The target is a bacterial acyl carrier protein.

Target sequence: MSSLQDQLLKLQDSTSDSSQPSADASTREKVIAVLALLGVEKENAVPSARLDSLGITSLDRIELTIRVEEHCGFRTTDTAIFALETVQDLIDYAERKGEQQK

Starting minibinder sequence: SPELEAILDELYKMLLKLVTKARFLKFYLKRIEEEEAAEGGGNPDLIRRRRDLRRSIRMLERSIEIVEREIEAVEEMIANN

The two are predicted to dock like this:
């Protein structure tokens, strides 16, 4: 069991490092990369999709917040992030916060 | 049985997801603790974030234990058939 966990984590680390978007990526691209890290397939992350219908649960709450902060370059709270309903809401929020943090 | 094998496959996928999340939150918790030390402690936003991270990690670890036990049970059922 621990050997399997170790092997899975090493594979995930290698994949995660190579798939991170560039610093010049658009906010939309960054949000889609964040959702992919939470296991949301890119083709399912359409703007109208509800975050809870994509499998984003309360267990993902703090992880989503942290990954948004890291990819988009602003500080936020899990309360603000979890109040958002759709992928487009998350993109719009991140765009607003990115403009405010300039 | 193919039904049991499908259940086992889903349990391993769930285990990978949970372990990946727990590892990420543990890494970030260390960074929060380092930030607290660098600021001298007492920042209520960092204290709250550390507490919430620790709670989330404990819930993930409990979920991992449950999934591991389910995997063991399903593997035993497959071995007995």
């Amino acid at each position: 069991m621990s050997s399997l966990q170790d092997q899975l984590l090493k594979l995930q680390d290698s994949t995660s490092d190579s798939s991170q978007p560039s610093a010049d990526a658009s906010t939309r691209e960054k949000v889609i990369a964040v959702l992919a890290l939470l296991g949301v397939e890119k083709e399912n992350a359409v703007p109208s999709a509800r975050l809870d219908s994509l499998g984003i649960t309360s267990l993902d709450r703090i992880e989503l917040t942290i990954r948004v902060e890291e990819h988009c370059g602003f500080r936020t709270t899990d309360t603000a992030i979890f109040a958002l309903e759709t992928v487009q809401d998350l993109i719009d929020y991140a765009e607003r916060k990115g403009e405010q943090q300039k | 049985s193919p039904e049991l094998e499908a259940i086992l496959d889903e349990l391993y996928k769930m285990l990978l997801k949970l372990v990946t999340k727990a590892r990420f939150l543990k890494f970030y918790l260390k960074r929060i603790e380092e930030e607290e030390a660098a600021e001298g402690g007492g920042n209520p936003d960092l204290i709250r974030r550390r507490r919430d991270l620790r709670r989330s990690i404990r819930m993930l670890e409990r979920s991992i234990e449950i999934v591991e036990r389910e995997i063991e049970a399903v593997e035993e059922m497959i071995a007995n058939n």

All structures and binding changes come from a computational model, not from measurement.

The first candidate is E35K/L60A. In the starting binder, E35 forms a salt bridge with target R75, and L60 rests against target L59. In this variant, predicted recognition of the target is poorer than in the starting design, which remains the incumbent. No reliable binding pose emerges. Lysine may be repelled by target R75, and alanine offers less nonpolar surface, but the two effects cannot be separated.

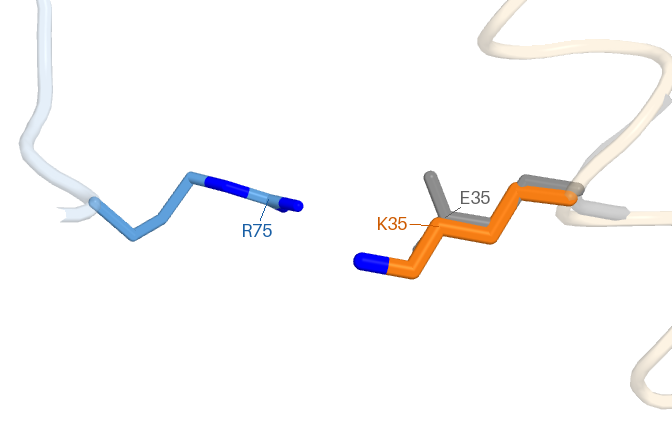
E35K overlaid on the earlier pose near target R75, with the old side chain in gray, the new one in orange and target residues in blue. In every panel, a dashed line is a polar contact in that particular model; the text follows the consensus of the predictions, so the two can differ.

Y28K/R49E replaces a tyrosine that touches target I66 and hydrogen-bonds to target E69, and an arginine that pairs with that glutamate and bonds to the target T76 backbone. With these edits, predicted binding goes down. The model cannot place the variant with confidence. Plausible costs are the missing ring and a new negative charge facing an acidic patch.

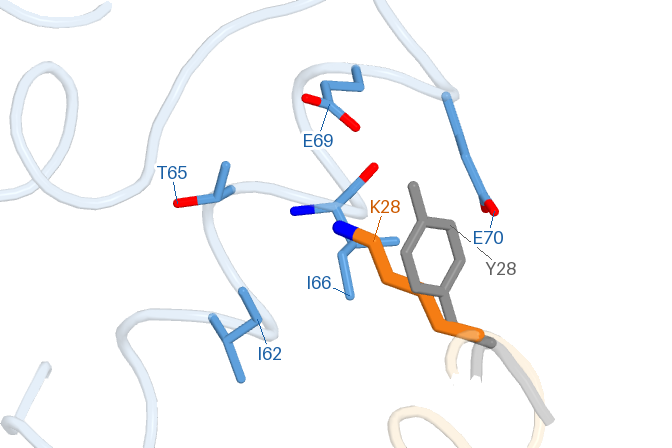
Y28K overlaid on the earlier pose beside target I62, T65, I66 and E69.

K21R/L25A alters the binder's first helix, where K21 forms salt bridges with target D60 and E63, and L25 lies against target E63. Placed in the incumbent, the pair shifts predicted binding very favorably and is carried forward. The pose moves: R21 pairs with target D60 and lies along target L59, while A25 just grazes target I62. Binder K17 now reaches target D60 and the target L38 backbone, and binder F27 meets target I66, although binder T20, R23 and Y28 give up some contacts. Removing a bulky nonpolar group from beside a carboxylate may let the helix settle better, but neither edit is tested alone.

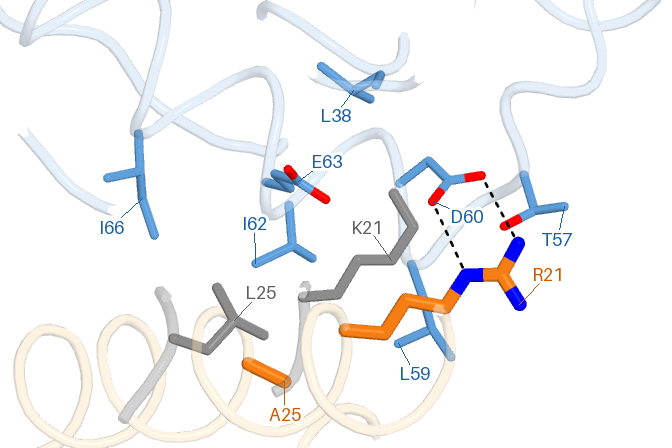
K21R and L25A with target L59, D60, I62 and E63.

In D9S/R31W, the original D9 has no persistent target contact, whereas R31 pairs with target E69 and lies against the like-charged target R75. This binder is predicted to be a far weaker hit than the incumbent. Its pose is uncertain. Tryptophan cannot replace the salt bridge, which makes R31W the likelier cause.

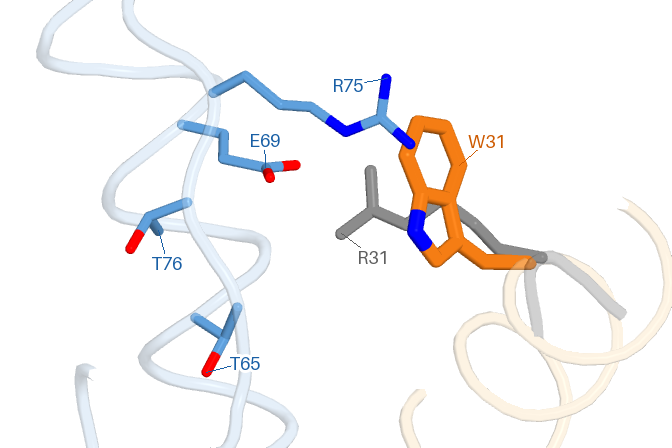
R31W overlaid on the earlier pose near target E69, R75 and T76.

E10M/L60G changes a glutamate with no lasting target contact and the leucine that touches target L59. When the pair is introduced, modelled binding improves, and this candidate becomes the incumbent. Neither new residue holds a target contact. Elsewhere, binder T20 packs against and hydrogen-bonds to target Q12, binder R23 regains target L9, and binder K17 loses its salt bridge to target D60. The benefit may be indirect, since contacts at the edited sites do not explain it. Leucine at binder position 60 appears dispensable, which casts suspicion on E35K in the first candidate.

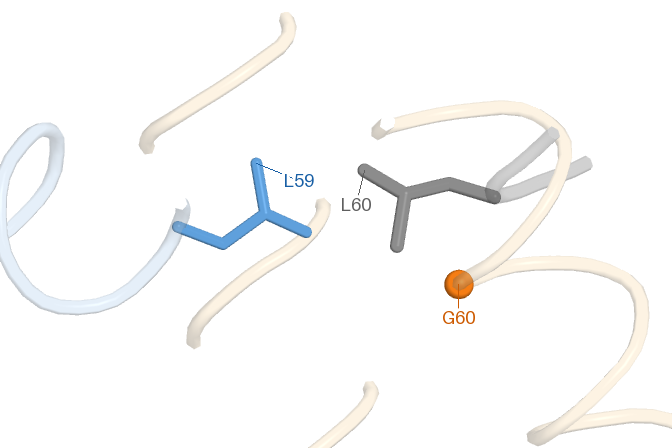
L60G beside target L59.

L15F/R23G edits a leucine that sits against target L4 and L8, and an arginine that touches target L9 and pairs with target D13. In this variant, predicted recognition is far poorer than in the incumbent. Neither replacement keeps a steady contact, and binder L16 and V19 lose packing against target L8, Q12 and Q5. The larger ring may fit badly, while glycine removes a side chain and may loosen the helix.

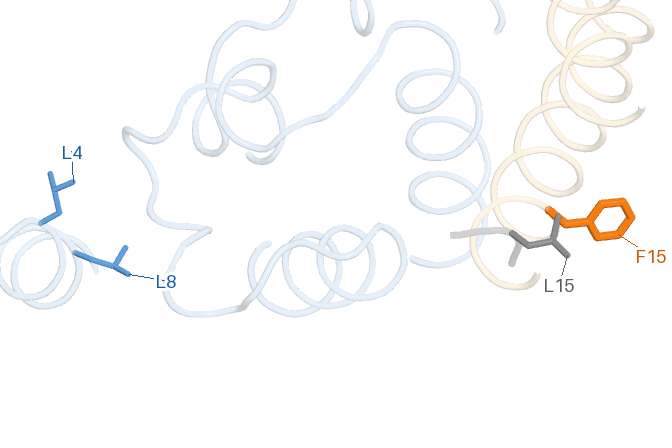
L15F beside target L4 and L8.

R21I/F24M acts on the arginine that engages target L59 and D60 and the phenylalanine spread across target E63, I66 and R67. With these edits, computed binding drops sharply. No dependable complex is obtained. Both replacements are nonpolar, so hydrophobicity alone seems a poor substitute for a salt bridge and a flat ring.

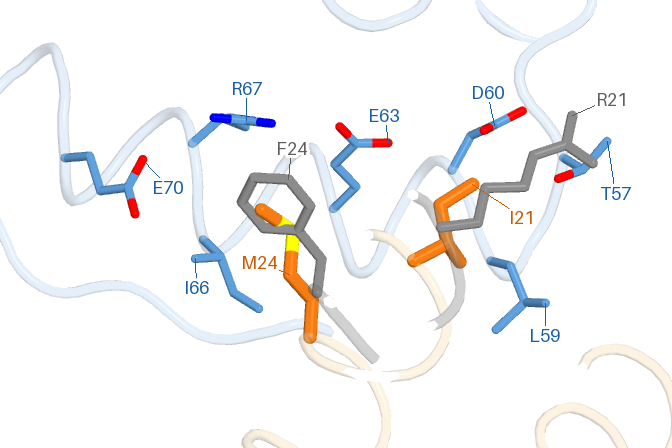
R21I and F24M with target L59, D60, E63, I66 and R67.

L16Y/R49F replaces a leucine touching target L8 and Q12 and an arginine that now pairs with target D78. Placed in the incumbent, these edits shift predicted binding very unfavorably. The new contacts cannot be assigned reliably. Tyrosine may crowd the target's N-terminal helix, and phenylalanine offers the aspartate no countercharge.

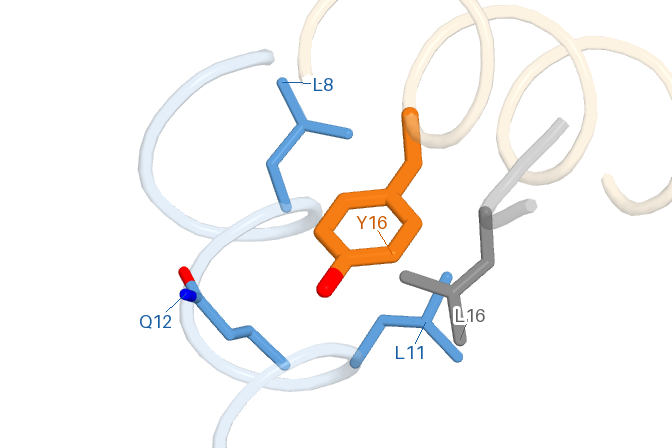
L16Y beside target L8, L11 and Q12.

R49Y/E68H edits the same partner of target D78, along with a glutamate that hydrogen-bonds to target Q5. The resulting binder is expected to be a much weaker hit than the incumbent. It has no well-defined pose. A tyrosine hydroxyl probably cannot stand in for arginine's charge, although histidine may also disturb the bond to target Q5.

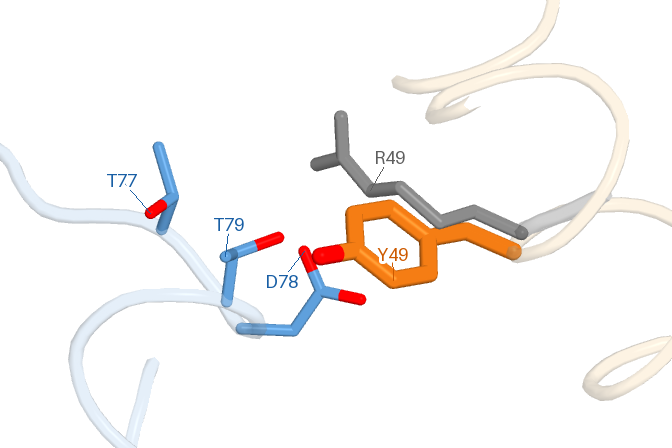
R49Y overlaid on the earlier pose near target T77, D78 and T79.

T20D/I64Y replaces the threonine bonded to and packed against target Q12, and an isoleucine that only brushes target Q5. When both edits are introduced, predicted binding is greatly weakened. The model finds no convincing arrangement. Aspartate is a poor helix former and brings negative charge near target E63, while tyrosine may need more room than the site allows.

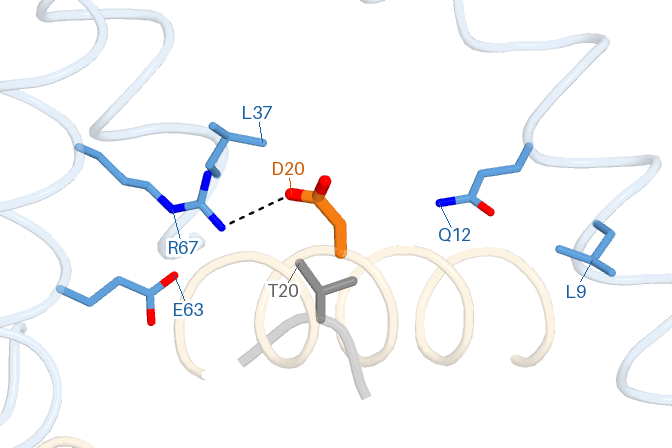
T20D with target L9, Q12, E63 and R67.

In F27Y/R31M, the original F27 lies on target I66, and R31 pairs with target E69 and bonds to the target T76 backbone, close to target R75. Predicted recognition by this variant is far poorer than by the incumbent. Its placement is unresolved. Methionine keeps much of arginine's length without its charge or hydrogen-bond donors, so the result fits a need for those polar groups, though the added tyrosine hydroxyl could contribute.

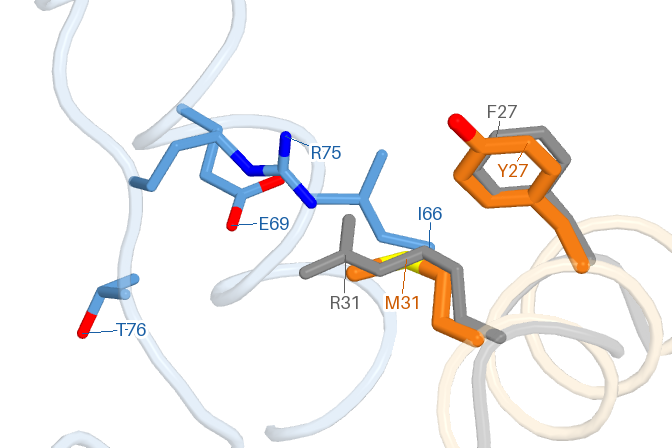
F27Y and R31M overlaid on the earlier pose near target I66, E69, R75 and T76.

T20L/A25V changes the threonine bonded to target Q12 and the alanine that lightly touches target L59 and I62. With these edits, modelled binding falls steeply. L20 reaches target L9 and Q12 but cannot form the hydrogen bond, and V25 has no stable contact. The pose shifts, bringing binder R31 to target E70 and binder R49 to target E69 and T76, while binder F27 loses target I66 and binder Y28 loses target I62 and T65. Added bulk may displace the helix, and the new salt bridges apparently do not compensate.

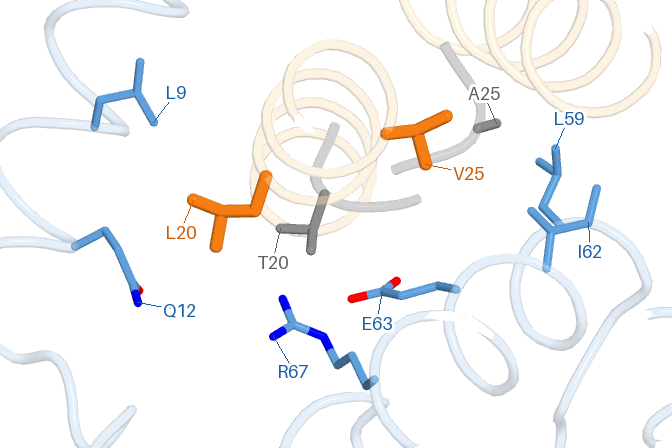
T20L and A25V with target L9, Q12, L59 and I62.

F24L/L53R replaces the ring covering target E63, I66 and R67 and a leucine that meets target I62. In the incumbent, the pair causes a large unfavorable shift in predicted binding. No trustworthy pose results. Leucine likely covers the ring's site less well, and arginine would put a charge against a nonpolar side chain.

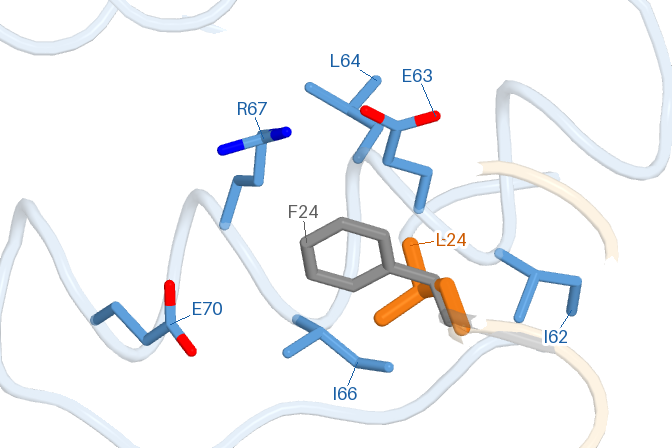
F24L overlaid on the earlier pose near target E63, I66 and R67.

R49N/L53M edits the second-helix residues that pair with target D78 and touch target I62, respectively. This binder is a far weaker predicted hit than the incumbent. Its contacts are uncertain. Methionine is a fairly conservative replacement, so the short, neutral asparagine is the stronger suspect, in line with the other candidates that give up binder R49.

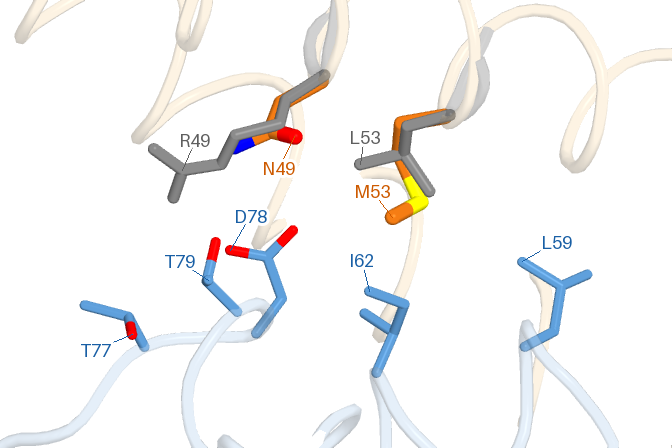
R49N and L53M overlaid on the earlier pose near target L59, I62 and D78.

I32L/R50I changes a residue in each binder helix, neither in steady contact with the target. When these edits are introduced, predicted binding improves, and both pass into the new incumbent. L32 makes only glancing contact with target D78, and I50 has no regular partner, so the contacts do not explain the gain. Leucine's greater preference for helices is one possible contribution.

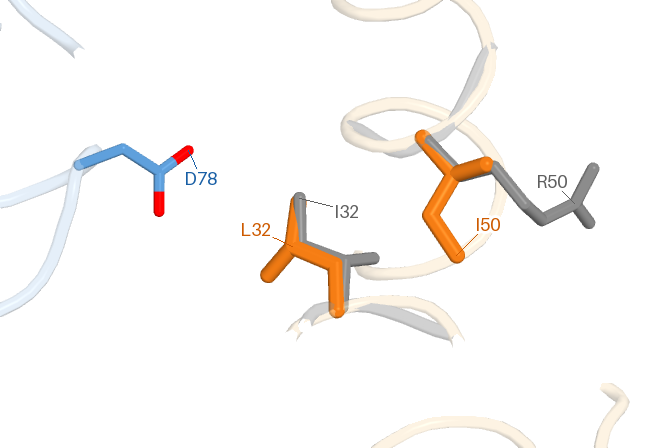
I32L and R50I with target D78.

R31V/I71H replaces the arginine that engages target E69 and the target T76 backbone, and an isoleucine that skims target L4. In this variant, computed recognition is much poorer than in the incumbent. The model does not settle on a pose. Like tryptophan and methionine at binder position 31, valine cannot supply arginine's polar interactions, which suggests a shared cause, although I71H may add to the loss.

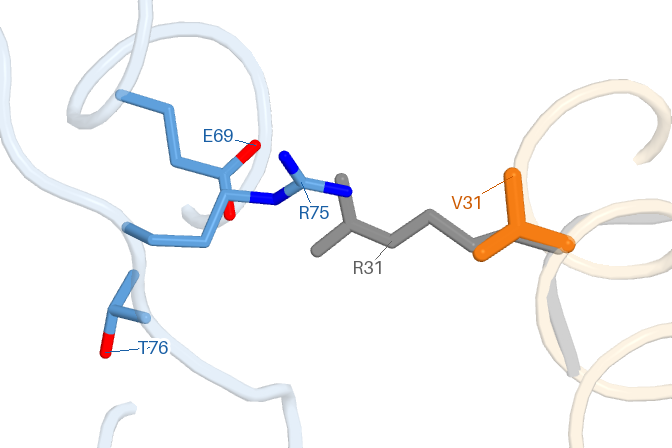
R31V overlaid on the earlier pose near target E69, R75 and T76.

R23H/F24L edits neighbors that face different target helices: R23 meets target L9 and D13, and F24 meets target E63, I66 and R67. With this pair, predicted binding goes down substantially. H23 holds no steady contact, and L24 keeps target E63 and I66 but misses target R67. Binder R21 gains contacts with target T57 and D60, while binder V19 and E68 both release target Q5. The shorter side chains may be unable to hold both target helices at once.

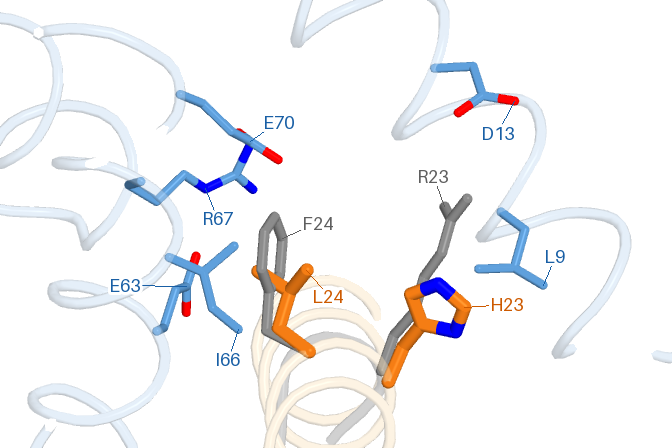
R23H and F24L with target L9, D13, E63, I66 and R67.

F24A/E68I changes that same phenylalanine and the glutamate bonded to target Q5. Placed in the incumbent, the edits shift modelled binding unfavorably. A24 retains only target E63, and I68 touches target L4. Binder Y12 and L16 pick up target Q7 and L11, respectively, but binder V19 loses target Q5 and L9, and binder T20 loses its bond to target Q12. The new packing may partly offset the missing ring, which could explain why this loss is milder than in the candidates containing F24L or F24M.

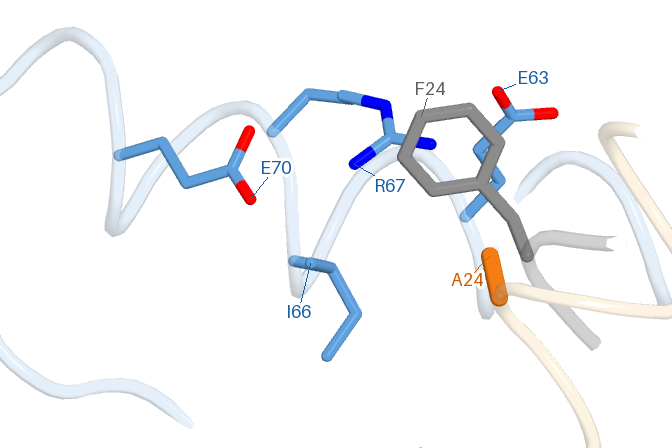
F24A with target E63, I66, R67 and E70.

R23Y/F24Y replaces the arginine at target L9 and D13 and the phenylalanine at target E63, I66 and R67. This binder is predicted to be a hit comparable to the incumbent, which is retained. Y23 keeps target L9 without the salt bridge, and Y24 preserves the phenylalanine's contacts. Binder R21 adds contacts with target T57 and D60, and binder L16 loses target Q12. This suggests that packing may matter more than charge at binder position 23, and that either aromatic ring suits position 24.

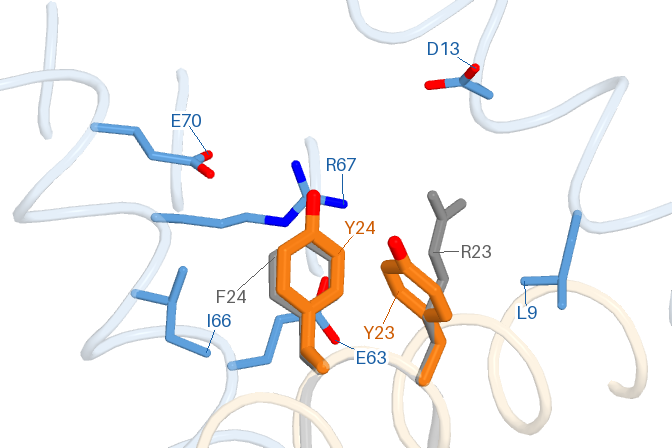
R23Y and F24Y with target L9, D13, E63, I66 and R67.

The best design overall carries E10M/K21R/L25A/I32L/R50I/L60G. It is predicted to bind far better than the starting design, and its interface is modelled with confidence.

Final sequence: SPELEAILDMLYKMLLKLVTRARFAKFYLKRLEEEEAAEGGGNPDLIRRIRDLRRSIRMGERSIEIVEREIEAVEEMIANN

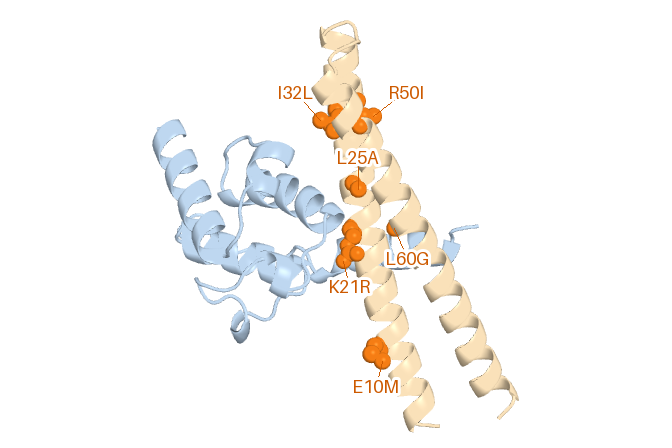
The final complex, with the target in pale blue, the binder in pale orange and side chains that differ from the start as orange spheres.

The predictions favor a binder that covers the target's nonpolar patches and meets the surrounding acidic residues with arginine. On the binder's first helix, Y12, L15, L16 and V19 cover target L4, L8 and L9, while the aromatic F24, F27 and Y28 gather around target I66. Binder position 24 does best with phenylalanine or tyrosine, and position 23 with a side chain that reaches target L9, such as arginine or tyrosine. Binder R21, R31 and R49 pair with target D60, E69 and D78, respectively, and every candidate that replaces one of these arginines is predicted to bind worse. Compact residues appear to suit binder positions 20 and 25, with threonine bonding to target Q12 and alanine leaving room near target I62. From the binder's second helix, L53 and S56 rest on target I62 and L59, and E68 hydrogen-bonds to target Q5.

The predictions disfavor new negative charge facing the acidic surface, added bulk at binder positions 15, 16, 20 and 25, loss of the ring at 24, and positive charge at 35 or 53. Because every candidate combines edits, these preferences are inferences, best supported at binder positions 24, 31 and 49, where different pairings agree.